The target was a DUF4136 domain-containing protein from Flavobacteriaceae.

Target sequence: MKRLFAFASFIFLMLLTSCGGPKAYFDYDQNISFNQFQSFNFYPEMDSGLNQLDEERLKKALTVKLQEEGYTLTEIPDFKINFYTEIFKKQNNNTIGIGVGGGAGAVGGGVSSGVPLGTSKVYMSVTLEFANAIDNELYWQAVVEHKIKENATPEERMLFFTEIVNEALENYPPEE

Starting nanobody, numbered sequentially along its chain: EVQLVESGGGLVQAGGSLRLSCVASGITDPLKTMAWYRQPPGNERDWVATIRGENTAYADSVKGRFTVSRDNAKNTLYLQMNSLEPEDTATYYCWDKKRKIWGQGTLVTVSS

Folding the sequences together gives this model.
Amino acid sequence: MKRLFAFASFIFLMLLTSCGGPKAYFDYDQNISFNQFQSFNFYPEMDSGLNQLDEERLKKALTVKLQEEGYTLTEIPDFKINFYTEIFKKQNNNTIGIGVGGGAGAVGGGVSSGVPLGTSKVYMSVTLEFANAIDNELYWQAVVEHKIKENATPEERMLFFTEIVNEALENYPPEE
Amino acid sequence: EVQLVESGGGLVQAGGSLRLSCVASGITDPLKTMAWYRQPPGNERDWVATIRGENTAYADSVKGRFTVSRDNAKNTLYLQMNSLEPEDTATYYCWDKKRKIWGQGTLVTVSS
């Protein structure tokens, strides 16, 4: 009976490791070879909906992850990255409103205005767009939803964007 | 079925060199993006180097001292480590992105 109890405990622990995290949805051009895209940069004047500190955190998270995957940041890239964000609230079985983001403040603008996060869970939706640098044609997109932590420290904000980027790029390129 | 097996670790004095190998077995598709990571004792796993096609990338702490390469005919990834420092002491792991698999690791110890 100890072996049966040990197996049940092990299975239960495995289930706990699959707890929720960010969720990603993606779309891409099926008619191209992703091998042509090796170097990257960001569009110079993005309207991301993030304040300057969080925009730089997201850029850093993207840069670090892409470089770890063998892509190179250059002034004349193969592809350019755009991103924008929206804030929305969920109550257990409903999503109420999207697009309270934008403007100045903390994570996601709208949250930074001091809006209480009491009874509702607040999420950020981050859309990442990779476009061919020559013709600006979008070839890959990811939308990542992640729960916002109330009163996050700078380190926790960096982790938040790192988790978003890790989720988005887990299956990039889609051919790999 | 697919396995990654690292080898070439050991004890070396500071300033020395080692060459690590990672052999991929059970491969039916070409190897694409592969990487080396390392886990220092009591610490988290850190990225070291990546090879993707003909492109390579290195962590700042190893740039200029380490070289990643591969032999596609042998399905083998290499890490040439030169000018080793005690801070390079770690278990080194091979990573295959497509299959999301790790090797079992090879221990490198750099003594002062």

All structures and outcomes described here were computed, not measured in experiments.

The first mutant was K32Y/N55D. The binder's Lys32, in CDR1, had rested against target Glu176, while Asn55, in CDR2, had hydrogen-bonded to target Gln38. Following these mutations, the complex showed impaired predicted binding, and they were dropped. No reliable pose emerged, and neither mutation could be blamed individually.

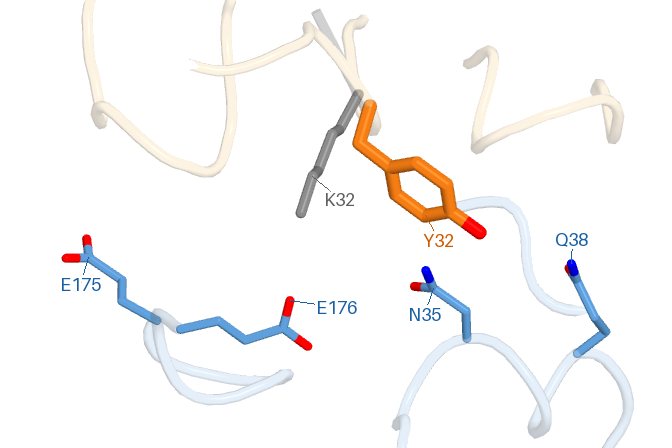
K32Y near target Asn35, Gln38 and Glu176, with the old side chain gray, the new one orange and target residues blue. In every panel, a dashed line is a polar contact in that particular model; the text counts only contacts that most of the models share.

T56I/A57N changed neighbors in CDR2. Thr56 had made no lasting contact, and Ala57 had only grazed target Gln67 and Gly70. The target was predicted to be bound far better than by the starting design, and both mutations were kept. Ile56 stayed unengaged, whereas Asn57 lay against target Gln67 and Gly70 and hydrogen-bonded to the backbone of Gln67 and Tyr71. An amide suits exposed backbone, which may explain the gain despite lost CDR1 contacts with target Glu176, but neither mutation was tested alone.

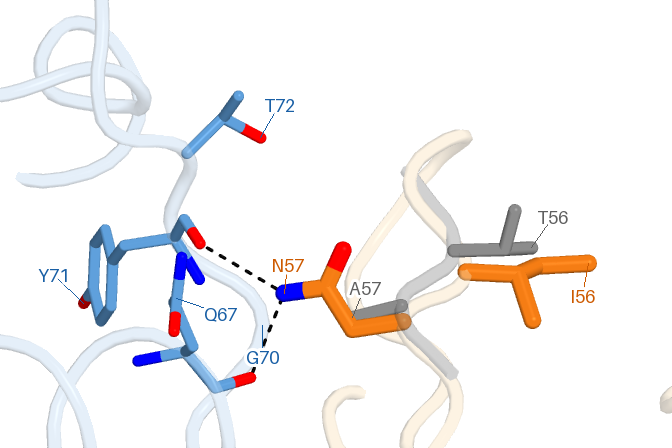
T56I/A57N with target Gln67, Gly70, Tyr71 and Thr72.

G53Y replaced a CDR2 glycine that had no consistent target contact. The binder bearing it outperformed the best design so far in the predictions and took its place. Tyr53 packed against target Asn35 and hydrogen-bonded to Glu176, while binder Asn55 gained hydrogen bonds to target Thr72 and the Gly70 backbone. The added side chain probably reached surface that glycine could not.

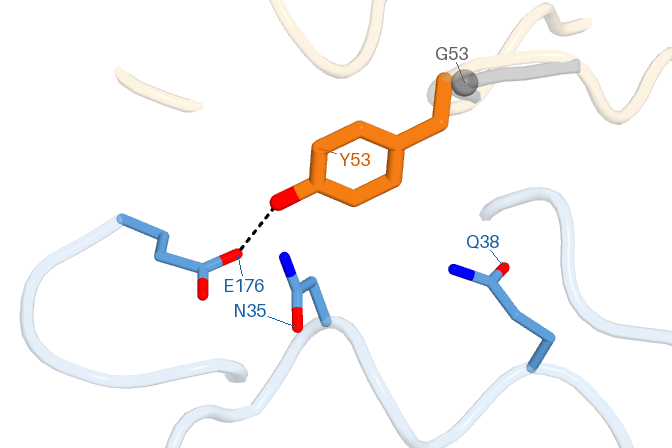
G53Y with target Asn35, Gln38 and Glu176.

K97H altered CDR3, where Lys97 had formed a salt bridge with target Glu69 and hydrogen bonds to the backbone of Leu169 and Glu170. The complex showed severely impaired predicted binding, so lysine stayed. His97 touched and hydrogen-bonded to target Glu69 but missed that backbone. Shorter and mostly neutral, histidine presumably could not span both sites or offset the acid's charge.

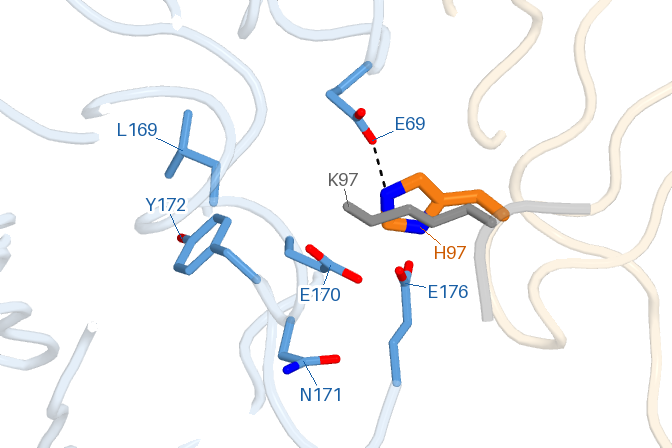
K97H with target Glu69, Leu169, Glu170 and Asn171.

R52T/W95R came next. Arg52, in CDR2, had lain against target Gly70 and Tyr71 and hydrogen-bonded to the latter; Trp95, in CDR3, had brushed target Glu69. The target was expected to be bound far worse than by the best design so far, and the pair was discarded. The binder shifted position, with Thr52 scarcely reaching target Gly70 and Arg95 finding no stable partner. Either mutation could have been responsible.

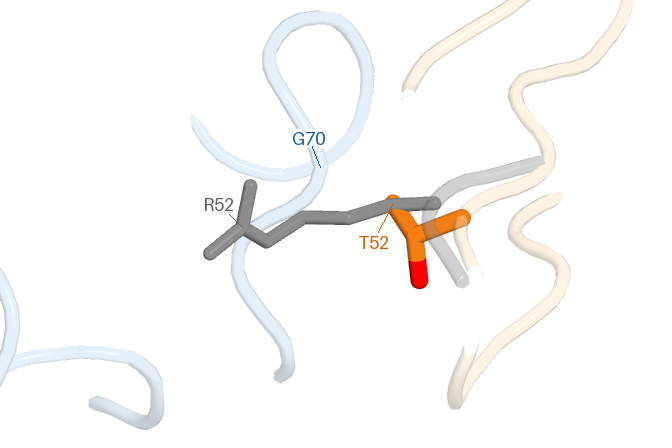
R52T beside target Gly70, with the old binder superimposed on the new pose.

R52T was then made alone, replacing the arginine that contacted target Gly70 and Tyr71 while retaining binder Trp95. This mutant fell far short of the best design so far in the predictions and was rejected. It could not be placed confidently on the target. Threonine was therefore damaging by itself, probably because it lacked arginine's reach and hydrogen-bonding guanidinium group.

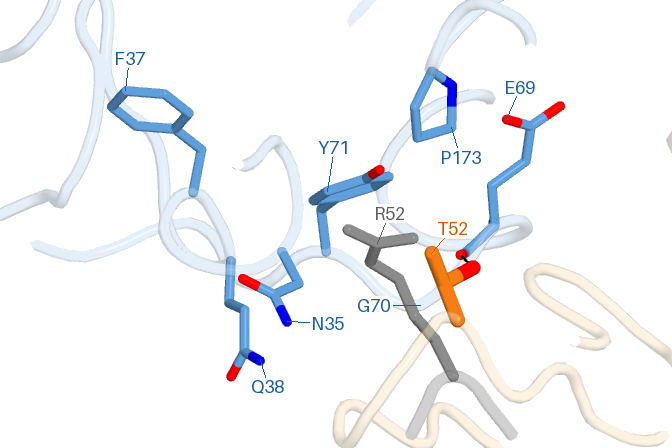
R52T with target Gln38, Glu69, Gly70 and Tyr71.

Y53M exchanged the CDR2 tyrosine that touched target Asn35 and hydrogen-bonded to Glu176. The complex showed essentially unchanged predicted binding, and tyrosine was retained. Met53 preserved the packing without the hydrogen bond, suggesting that covering target Asn35 mattered more than offering a hydroxyl.

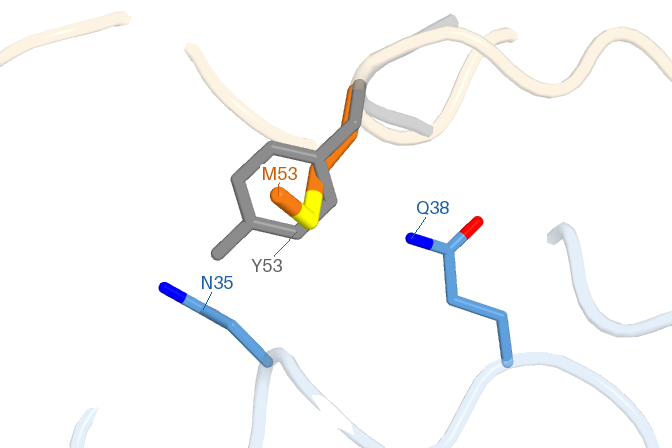
Y53M near target Asn35 and Gln38, with the old binder superimposed on the new pose.

K97N put an amide in place of the CDR3 lysine linking target Glu69 to the Leu169 and Glu170 backbone. The target was predicted to be bound much more poorly than by the best design so far, and the mutation was dropped. Asn97 made only a hydrogen bond to target Glu69. As with histidine, polarity apparently could not substitute for length and positive charge.

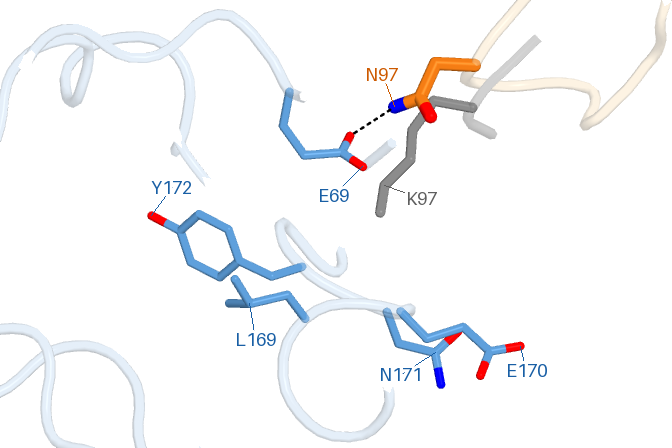
K97N with target Glu69, Leu169, Glu170 and Tyr172.

K32T/T50A shortened two side chains. Lys32 by now only skimmed target Glu176, while Thr50, in CDR2, had contacted target Glu68 and Glu69 and hydrogen-bonded to the Glu68 backbone. The binder bearing both was predicted to outperform the best design so far and was carried forward. Thr32 remained marginal, and Ala50 still touched target Glu69. The binder's framework Trp47 took over the bond to the Glu68 backbone, and its Thr33 settled against Glu69. A smaller residue at position 50 may have allowed a closer fit, though the two mutations were not separated.

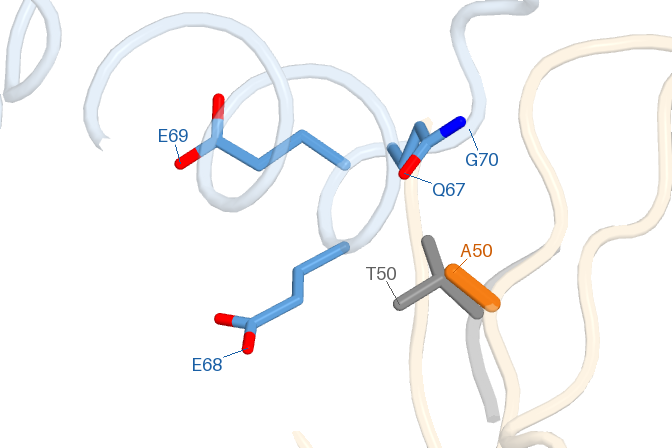
T50A with target Gln67, Glu68, Glu69 and Gly70.

R52S/Y53H returned to CDR2. Arg52 now hydrogen-bonded to target Gln38, Tyr71 and the Phe34 backbone and formed a salt bridge with Glu176; Tyr53 contacted target Asn35 and Glu176. Following the mutations, the complex showed greatly impaired predicted binding, and neither was kept. Ser52 merely touched target Gly70, and His53 turned to target Gln38. Losing the arginine's network was a likely cause, given R52T, although histidine may have contributed.

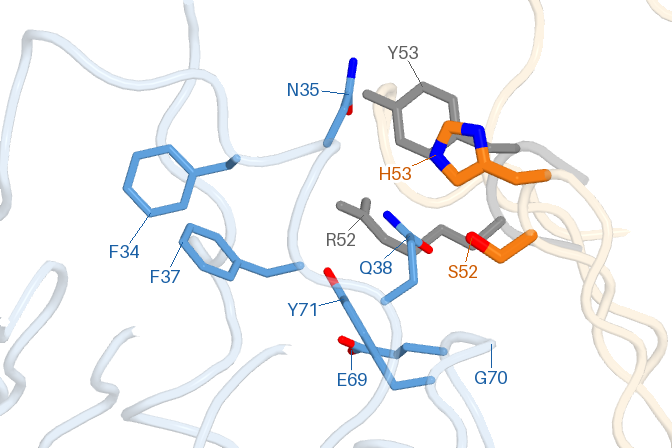
R52S/Y53H with target Phe34, Asn35, Gln38, Gly70 and Tyr71.

N57W replaced the CDR2 asparagine that sat against target Gly70 and bonded to the Gln67 and Tyr71 backbone. The target was expected to be bound far worse than by the best design so far, so asparagine remained. There was no dependable pose to inspect, but a bulky indole plausibly could neither fit there nor reproduce the amide's bonds.

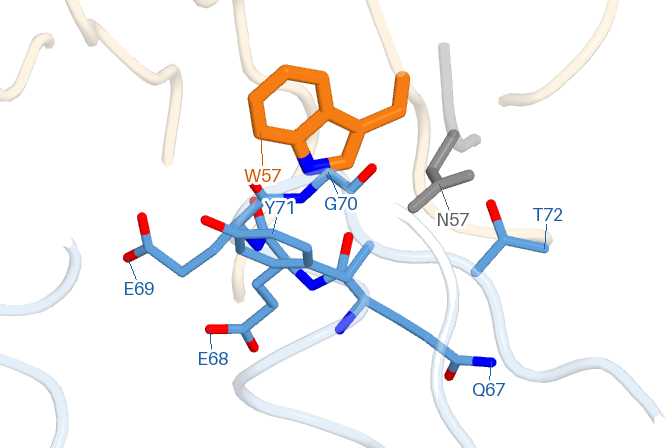
N57W with target Gln67, Gly70 and Tyr71.

K97Y substituted an aromatic ring for the CDR3 lysine, which paired with target Glu69 and now bonded to the backbone of Leu169, Glu170 and Tyr172. This binder heavily underperformed the best design so far in the calculations and was set aside. Tyr97 lay against target Glu69 and bonded to the Glu68 backbone, but the lysine's salt bridge and backbone bonds were gone. Size without charge seemed insufficient.

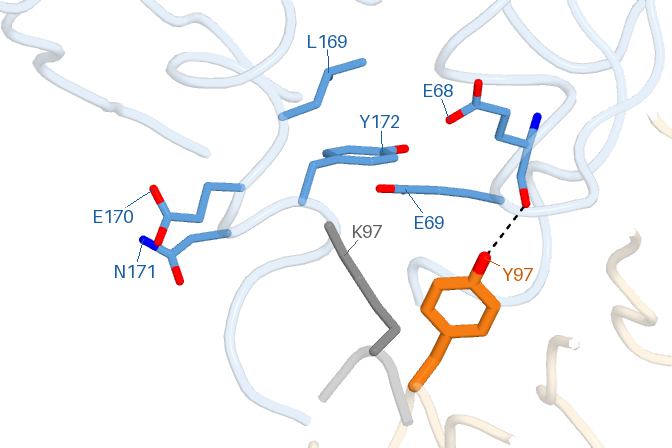
K97Y with target Glu68, Glu69, Leu169, Glu170 and Tyr172.

A50H changed the CDR2 alanine resting on target Glu69. The complex showed sharply impaired predicted binding, and alanine stayed. No convincing pose was found. Since both threonine and alanine had been accommodated, the ring probably crowded a tight spot.

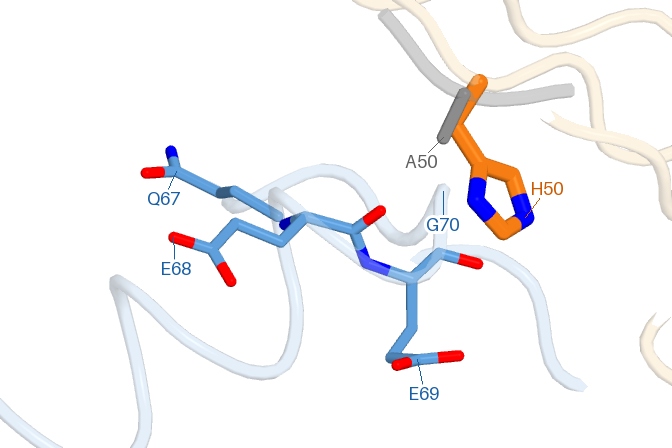
A50H with target Gln67, Glu68, Glu69 and Gly70.

T33H/K98R altered Thr33 in CDR1, which touched target Glu69, and Lys98 in CDR3, which touched target Glu176. The target was predicted to be bound much worse than by the best design so far, and the mutant was discarded. His33 packed against target Glu176 instead, Arg98 hardly reached it, and binder Ala50 lost contact with target Glu69. The larger residues may have disturbed the fit, but their separate effects were unknown.

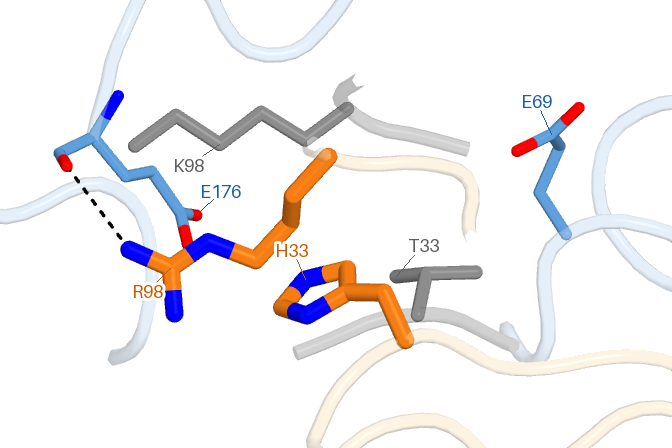
T33H/K98R with target Glu69 and Glu176.

T33K/K97I replaced two binder residues that contacted target Glu69, including the lysine bonded to the backbone around target Glu170. The binder bearing them was predicted to perform far below the best design so far and was not kept. It had no trustworthy pose. Isoleucine cannot make lysine's polar contacts, consistent with the other losses at position 97, although T33K may also have hurt.

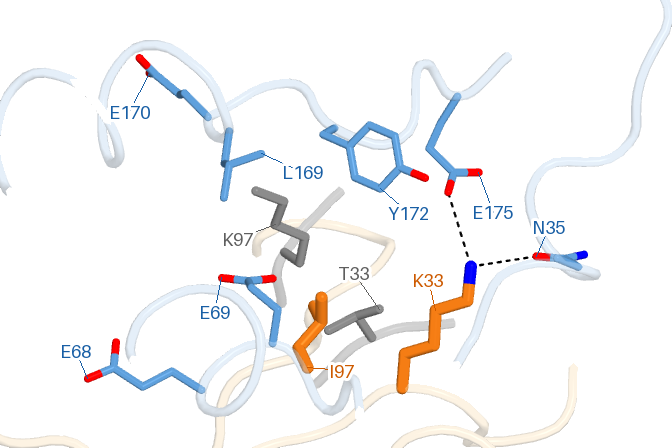
T33K/K97I with target Glu68, Glu69, Leu169, Glu170 and Tyr172.

The best design overall carried K32T/T50A/G53Y/T56I/A57N. Its interface was modelled with confidence, and it was predicted to bind far better than the starting nanobody.

Final sequence: EVQLVESGGGLVQAGGSLRLSCVASGITDPLTTMAWYRQPPGNERDWVAAIRYENINYADSVKGRFTVSRDNAKNTLYLQMNSLEPEDTATYYCWDKKRKIWGQGTLVTVSS

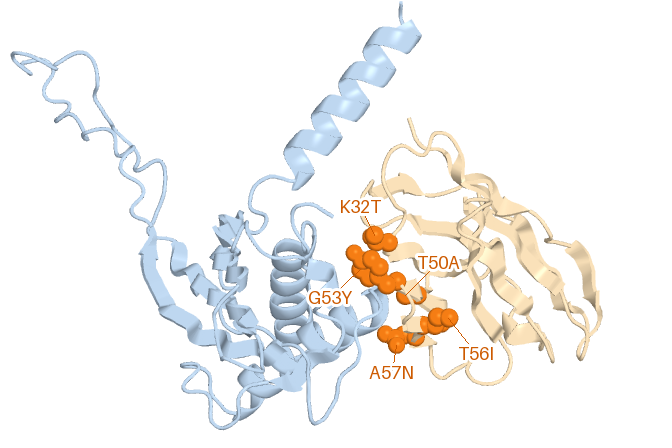
The whole final complex, with the target pale blue, the binder pale orange and side chains that differ from the start as orange spheres.

Taken together, the predictions favored a binder that met this acidic surface and its exposed backbone with long, positive side chains and well-placed amides. Binder Lys97 linked target Glu69 to the backbone around Glu170, and binder Arg52 connected target Phe34, Gln38, Tyr71 and Glu176. The binder's Asn55 and Asn57 bonded along the target stretch from Gln67 to Thr72. Binder position 53 benefited from a side chain able to cover target Asn35, with tyrosine and methionine serving about equally. Position 50 appeared to need a small residue, fitting beside Thr33 and Trp47 against target Glu68 and Glu69.

The predictions argued against shortening binder Arg52, exchanging Lys97 for a neutral residue, or placing bulky rings at binder positions 50 and 57.